# Mutating an antibody Fv against a FeoA family protein

The target is a small FeoA family protein from Aminobacterium. The antibody's site combines both ends of the target chain with nearby helix, strand and loop residues.

Target sequence: MMPLSFVREGAVVKVENLAGGMSFRKRMAELGLLPGSVFTVLRTGGGPFLLKIGETRLALGQGVGNRIFVREI

Starting Fv: VH: QVQLVQSGAEVKKPGASVKVSCKAFGYTFTAALIHWVRQAPGQGLEWVGWIFPNTGFTNYAQKFQGRVTMTRDTSISTAYMELSRLRSDDTAVYYCARVTSPTRAMDIWGQGTMVTVSS VL: DIQMTQSPSSVSASVGDRVTIACRASESVKNKLNWYQQRPGKAPQLLIYAASNLQSGVPSRFSGSGSGTDFTLTINSLQPEDFATYYCQQNFSETSTFGGGTKLEIK

Co-folded model of the target and the binder:
């Protein structure tokens, strides 16, 4: 298990935990980022993370990537 | 030079607590996990848990839940492991080790801290 | 927890021999398997990460192989400084675990 910020481009990962309070967890849940969610990391370089969750693409800031803990699958 | 330097040996009585420090040098402390691993005399390695210094978030082995607390002070690049309600089978060398994204393995280890628990 | 079983628990071999150490996981850890060497009285040192990648500064006589549940560390042409205990470690699951270790004795 590792922070999302450790994950390389192309990896498929599963969310294990979120390091944040109720407000942060609610915001992530509204984006489809809950424990058990699976997504692909499309881009990491030089800017926000670009993720693919099913058919949806999502951009996250680098600071958020240190609060989402994942496992490569 | 990347290194981890740990606090000195400790002798404790059963029921006490111990707090071991691990100071990081030569890398960005908040960019890596710090794992804690112990080794009882003549025994194998046992994983205790990790802390992410960036956020302070922790993950502990089930065996240590409720007895271990891992903390850090980012201003001095130092991680801590505190173990409470000590018993004789907690006698071990306690290591800190760095894990970063390139290897995702414990690539740098501290020298170890001997903790002896005896009556 | 994922249980890691090493075999043999100890091995005795001569300088120049090829030695193979096995590590088995109770469930798949994919390639998230690391190998460490611990010389007597020293902290462990990383040898192999992600099953088969040699850590910088580690001699090429060391190699790792395997995936899923079955992994192997091989030392080709054993040297006197290879007298140590070897540990596998999975870093796949939420919690990490080590194998019981393999003590290598050189004669």
């Amino acid at each position: 298990m590792m922070p999302l910020s450790f994950v390389r481009e192309g990896a498929v990962v599963k969310v294990e935990n979120l390091a944040g309070g109720m407000s942060f967890r609610k915001r992530m849940a509204e984006l489809g980022l809950l424990p058990g969610s699976v997504f692909t990391v499309l881009r990491t370089g030089g800017g926000p993370f670009l993720l693919k969750i099913g058919e949806t693409r999502l951009a996250l800031g680098q600071g958020v990537g240190n609060r989402i803990f994942v496992r490569e699958i | 030079q990347v290194q981890l330097v740990q606090s000195g040996a400790e002798v404790k009585k059963p029921g006490a607590s111990v707090k071991v420090s691990c100071k990081a040098f030569g890398y960005t402390f908040t960019a890596a996990l710090i794992h804690w691993v112990r080794q009882a005399p003549g025994q194998g390695l046992e994983w205790v848990g990790w802390i992410f210094p960036n956020t302070g978030f922790t993950n502990y082995a089930q065996k240590f839940q409720g007895r271990v607390t891992m903390t850090r002070d980012t201003s001095i690049s130092t991680a801590y492991m505190e173990l409470s309600r000590l018993r004789s089978d907690d006698t071990a060398v306690y290591y800190c080790a760095r894990v970063t994204s390139p290897t995702r393995a414990m690539d740098i280890w501290g020298q170890g801290t001997m903790v002896t628990v005896s009556s | 927890d994922i249980q890691m079983t090493q075999s043999p628990s100890s091995v005795s071999a001569s300088v120049g021999d090829r030695v193979t150490i096995a590590c088995r996981a109770s469930e798949s850890v994919k390639n998230k398997l690391n190998w460490y060497q611990q010389r007597p009285g020293k902290a462990p040192q990383l040898l192999i990460y992600a099953a088969s990648n040699l850590q910088s500064g580690v001699p090429s006589r060391f190699s790792g192989s395997g995936s899923g549940t079955d992994f192997t560390l091989t030392i080709n042409s054993l040297q006197p400084e290879d007298f140590a205990t070897y540990y596998c470690q999975q870093n796949f699951s939420e919690t990490s675990t080590f194998g019981g270790g393999t003590k290598l004795e050189i004669k």

Antibody residues are labelled VH (heavy) or VL (light) and numbered sequentially along each chain. All structures and effects on binding described here come from computation, not experiment. Each candidate is compared with its parent, the best design up to that point.

## Candidate 1: VH W50V

With W50V in place, the target is predicted to be engaged less well than by the parent. VH Trp50, in CDR-H2, lies against target Met1 and Phe69. Valine probably cannot span the same space, though the variant yields no reliable pose to confirm this.

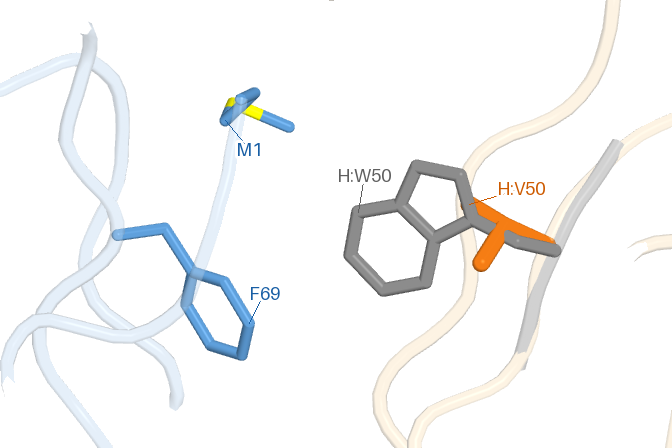
VH W50V laid onto the parent's pose, with the old side chain gray, the new one orange, and target Met1 and Phe69 blue. In every panel, a dashed line is a polar contact in that particular model; the description keeps to bonds found in a majority of the models.

## Candidate 2: VH F57K

The computed verdict on F57K is roughly neutral, so the parent stays. VH Phe57, in CDR-H2, covers target Asn17, Ala19 and Phe69, whereas lysine meets only Phe69. The contacts do not explain why that loss is tolerated.

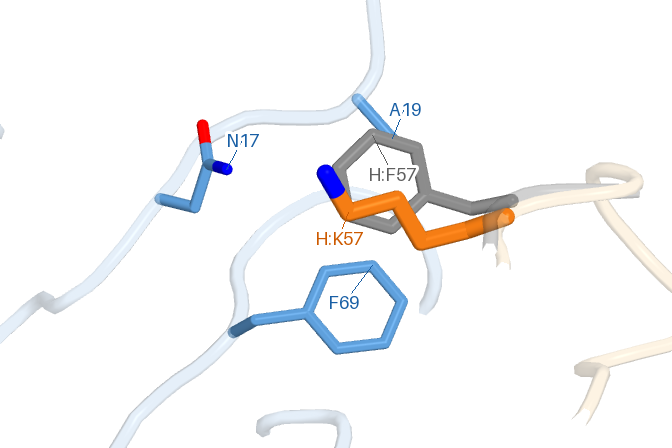
VH F57K beside target Asn17, Ala19 and Phe69.

## Candidate 3: VH F52M

What F52M does, in the model, is reduce binding. VH Phe52, in CDR-H2, nestles among target Pro3, Phe6, Asn66 and Phe69. The variant cannot be placed with confidence, but flexible methionine may be a poor substitute for a flat ring.

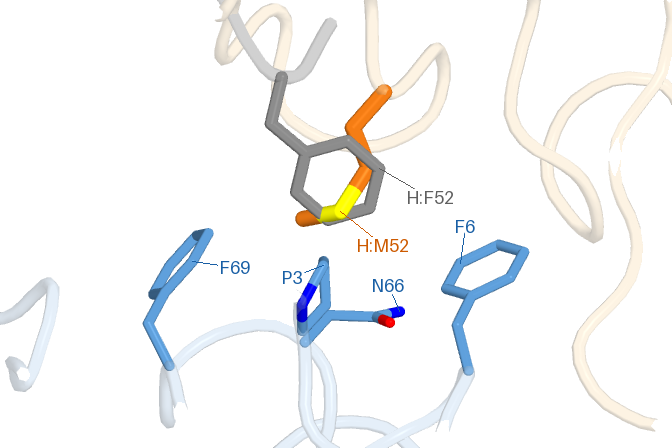
VH F52M among target Pro3, Phe6, Asn66 and Phe69.

## Candidate 4: VH F52Y

It seems from the prediction that the F52Y variant binds less strongly than the parent. Tyrosine only adds a hydroxyl to the ring that meets target Phe6 and Phe69, yet the pose becomes uncertain. Together with methionine, this suggests a snug site that suits phenylalanine's shape.

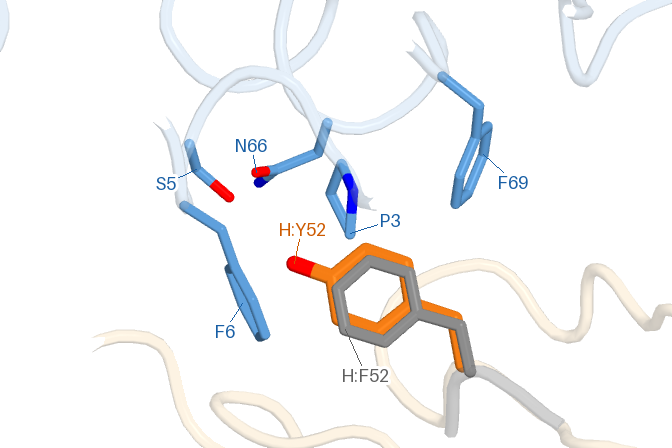
VH F52Y with target Pro3, Ser5, Phe6, Asn66 and Phe69.

## Candidate 5: VH F57Y

If the Fv carries F57Y, it is expected to bind less strongly. No dependable pose shows whether the ring still rests on target Asn17, Ala19 and Phe69. Since lysine is tolerated, the difficulty may be the hydroxyl's fixed position more than its polarity.

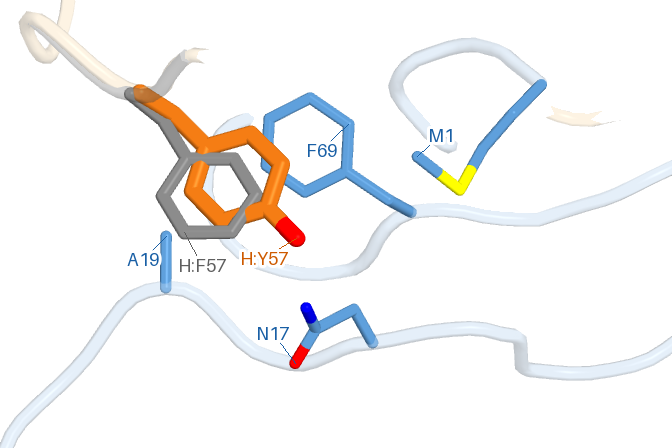
VH F57Y laid onto the parent's pose, near target Met1, Asn17, Ala19 and Phe69.

## Candidate 6: VH S101I

With S101I in place, predicted engagement of the target improves. VH Ser101, in CDR-H3, touches target Phe6, and isoleucine keeps that partner. Its larger hydrocarbon side chain plausibly covers the aromatic ring better. This candidate becomes the parent.

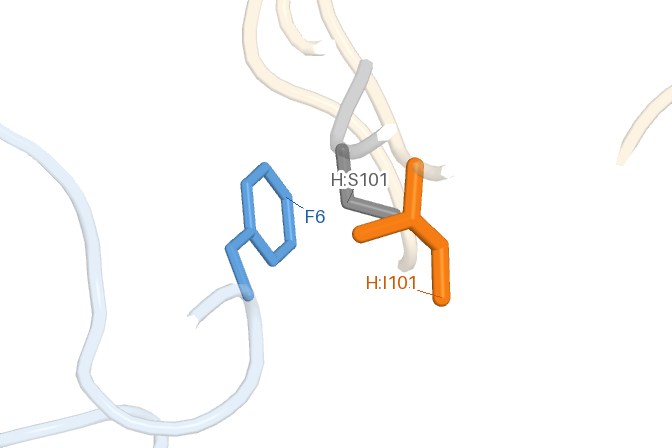
VH S101I next to target Phe6.

## Candidate 7: VH F57L

For F57L, the modelled effect on binding is destabilizing. Leucine retains target Phe69 but gives up Asn17 and Ala19. Elsewhere, VH Thr55 trades target Asn66 for Ala19, and VL Phe92 leaves target Arg71. Lysine sheds the same local contacts without a clear penalty, so these wider shifts may matter.

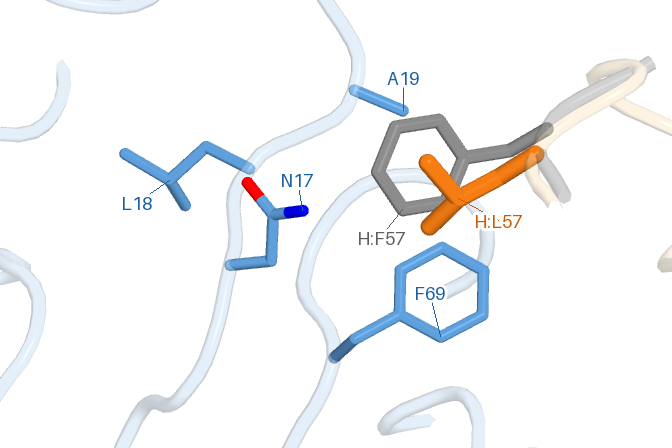
VH F57L beside target Asn17, Leu18, Ala19 and Phe69.

## Candidate 8: VH A31S

What A31S does, basically, is leave predicted binding as it was. VH Ala31, in CDR-H1, only grazes target Phe6, as does serine. The position looks peripheral, and the mutation is not kept.

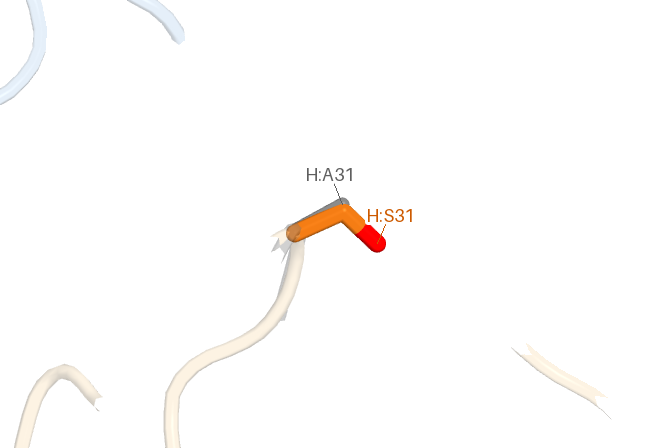
VH A31S, with no target residue near enough to draw.

## Candidate 9: VH F57W

The F57W variant appears, by computation, to bind far less strongly than the parent. It has no trustworthy pose. The bulky indole may not fit where phenylalanine meets target Asn17, Ala19 and Phe69, which would agree with tyrosine's smaller penalty.

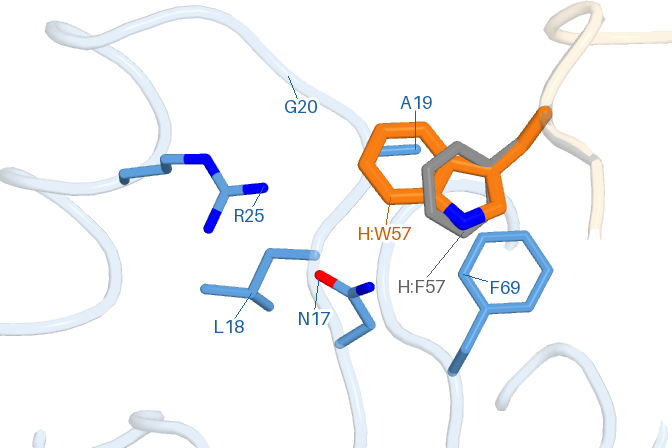
VH F57W laid onto the parent's pose, near target Asn17, Leu18, Ala19, Gly20, Arg25 and Phe69.

## Candidate 10: VH A32G

Given A32G, the Fv is expected to bind about as strongly as before. Both VH Ala32, in CDR-H1, and its glycine replacement merely brush target Phe6, so the methyl group seems to contribute little. The parent is unchanged.

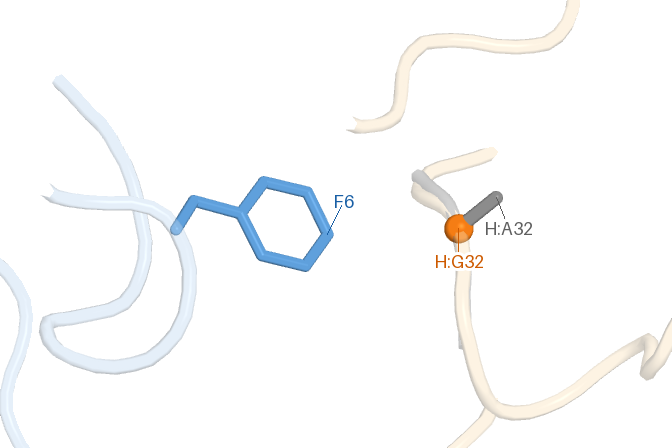
VH A32G near target Phe6.

## Candidate 11: VL S93A

With S93A in place, the target is engaged about as well in the model. VL Ser93, in CDR-L3, forms a backbone-to-backbone hydrogen bond with target Met1. Such a bond needs no side-chain hydroxyl, and alanine preserves it. The parent keeps its serine.

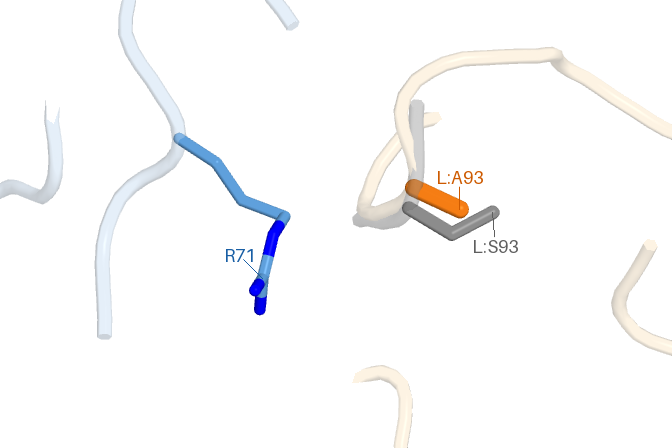
VL S93A near target Arg71.

## Candidate 12: VH A32L

The computed verdict on A32L is strongly destabilizing for binding. Alanine makes only glancing contact with target Phe6, and the leucine variant cannot be placed reliably. Light contact need not mean spare room: leucine may crowd the target or its own loop.

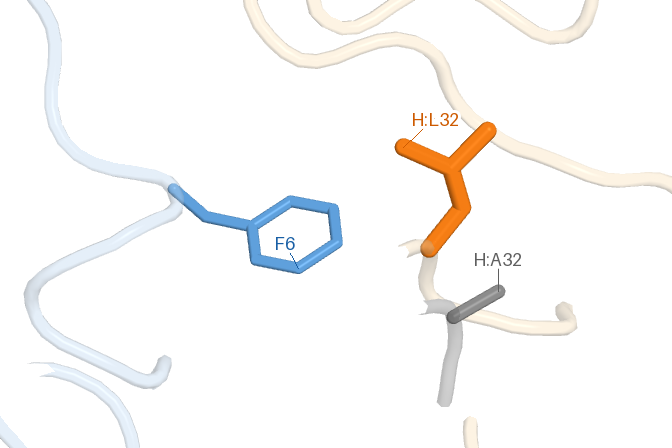
VH A32L near target Phe6.

## Candidate 13: VH L33K

What L33K does is sharply reduce predicted binding. VH Leu33, in CDR-H1, sits against target Pro3 and Phe6. The variant's pose is unresolved, but burying a charge against these nonpolar residues would likely be costly.

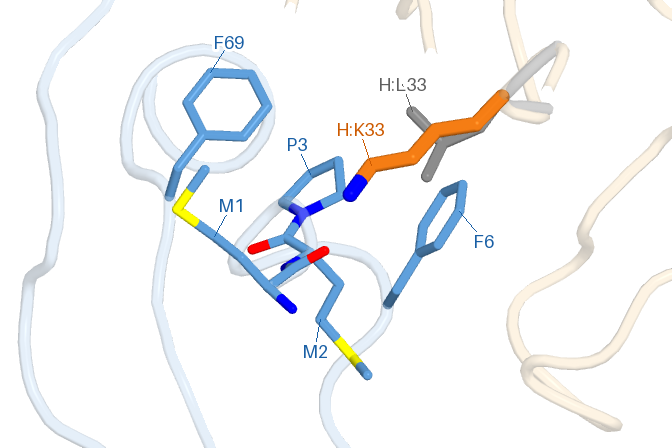
VH L33K laid onto the parent's pose, with target Met1, Met2, Pro3, Phe6 and Phe69.

## Candidate 14: VH N54H

The N54H variant seems, in the model, to bind less strongly than the parent. VH Asn54, in CDR-H2, rests against target Asn66, and histidine adds a hydrogen bond to that contact. However, VH Thr55 loses target Asn66, VL Phe92 loses target Arg71, and VL Glu94 loses target Met1. These losses may outweigh the new bond.

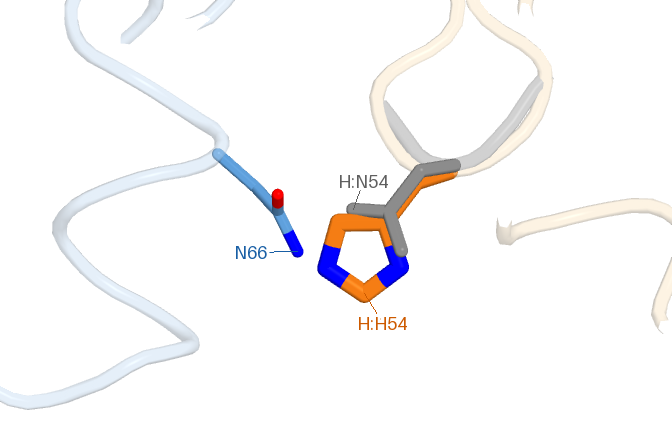
VH N54H beside target Asn66.

## Candidate 15: VL E94T

If the Fv takes on E94T, it is predicted to bind far more strongly. VL Glu94, in CDR-L3, touches target Met1 but holds its negative charge near target Glu16. Neutral threonine instead settles against Glu16. Relief of repulsion is the likely benefit, despite VL Phe92 parting from target Arg71. This candidate, which retains VH S101I, becomes the parent.

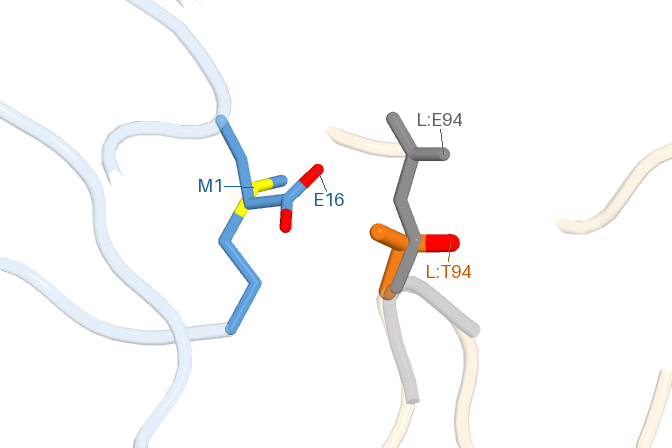
VL E94T with target Met1 and Glu16.

## Candidate 16: VH A32M

With A32M in place, modelled engagement is far worse than the parent's. Alanine's faint contact with target Phe6 gives way to an uncertain pose. Flexible methionine fares as badly as branched leucine while glycine is tolerated, which points to a size limit.

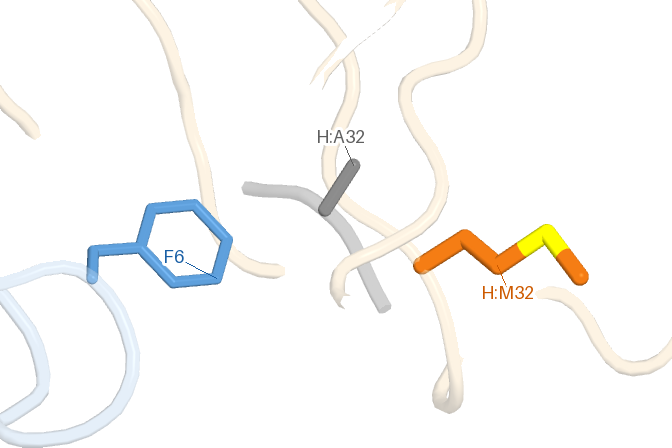
VH A32M near target Phe6.

## Candidate 17: VH W50L

For W50L, the prediction is destabilized binding. Where tryptophan reaches target Met1 and Phe69, leucine makes no consistent contact. VH Phe57 and VL Thr94 pick up target Met1, and VL Phe92 regains target Arg71, apparently without making up the loss. As with valine, an aliphatic side chain seems unable to replace the broad indole.

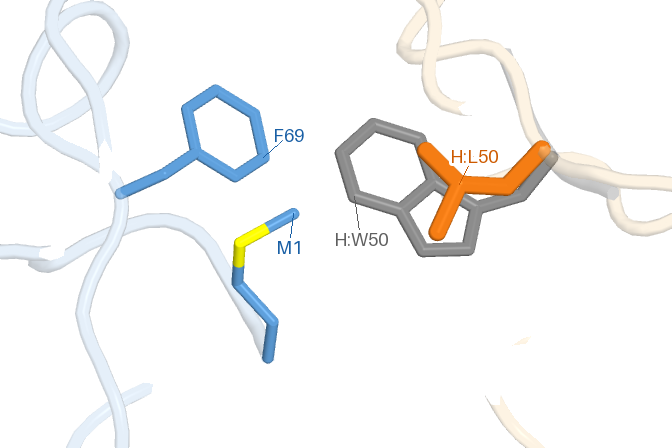
VH W50L with target Met1 and Phe69.

## Candidate 18: VH I101K

What I101K does is boost predicted binding, and it is carried forward. VH Ile101 leans on target Phe6, whereas lysine hydrogen-bonds to the backbone of target Ser5. Its long side chain can bring an amino group to a carbonyl oxygen, which seems worth more here than isoleucine's packing.

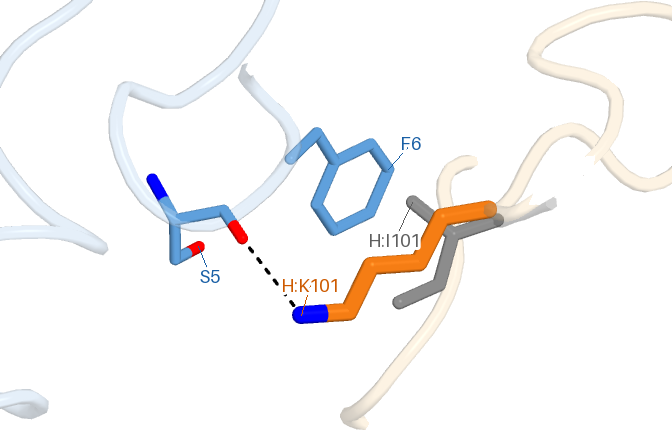
VH I101K beside target Ser5 and Phe6.

## The resulting design

The best design overall is candidate 18, which differs from the start by VH S101K and VL E94T. It is predicted to bind far better than the starting Fv, and its interface is modelled with confidence.

Final Fv: VH: QVQLVQSGAEVKKPGASVKVSCKAFGYTFTAALIHWVRQAPGQGLEWVGWIFPNTGFTNYAQKFQGRVTMTRDTSISTAYMELSRLRSDDTAVYYCARVTKPTRAMDIWGQGTMVTVSS VL: DIQMTQSPSSVSASVGDRVTIACRASESVKNKLNWYQQRPGKAPQLLIYAASNLQSGVPSRFSGSGSGTDFTLTINSLQPEDFATYYCQQNFSTTSTFGGGTKLEIK

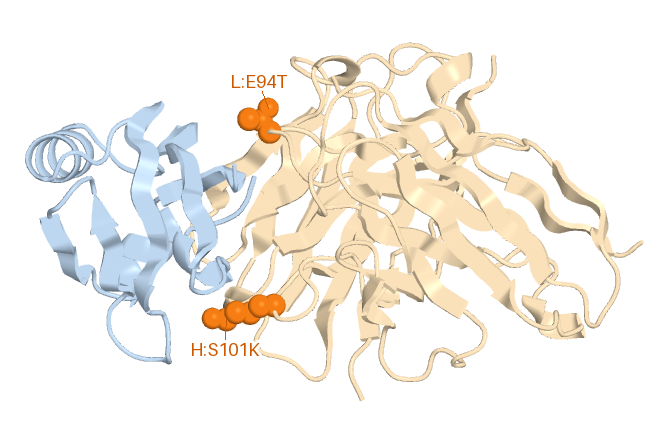
The whole final complex, with the target pale blue, the Fv pale orange, and the side chains of VH Lys101 and VL Thr94 as orange spheres.

## What this target wants from a binder

The predictions favor a hydrophobic core over target Met1, Pro3, Phe6 and Phe69, supplied by VH Leu33, Trp50 and Phe52. Every replacement tried at those positions is unfavorable. Beside them, VH position 57 suits phenylalanine and tolerates lysine, but not leucine, tyrosine or especially tryptophan.

Around this core, the models favor lysine at VH position 101, reaching the backbone of target Ser5, and uncharged threonine at VL position 94, next to target Glu16. VL position 93 works through its backbone, so serine or alanine serves. The final model also has hydrogen bonds from VH Arg104 and VL Lys30 to the backbones of target Phe6 and Ile73, respectively, and a salt bridge between VL Lys32 and target Glu72, although no candidate tests their importance.

The predictions argue against a negative charge near target Glu16, a lysine at VH position 33, and bulk at VH position 32, where alanine or glycine fits. They also favor keeping VH Asn54, a reminder that an added hydrogen bond has to be weighed against contacts lost elsewhere.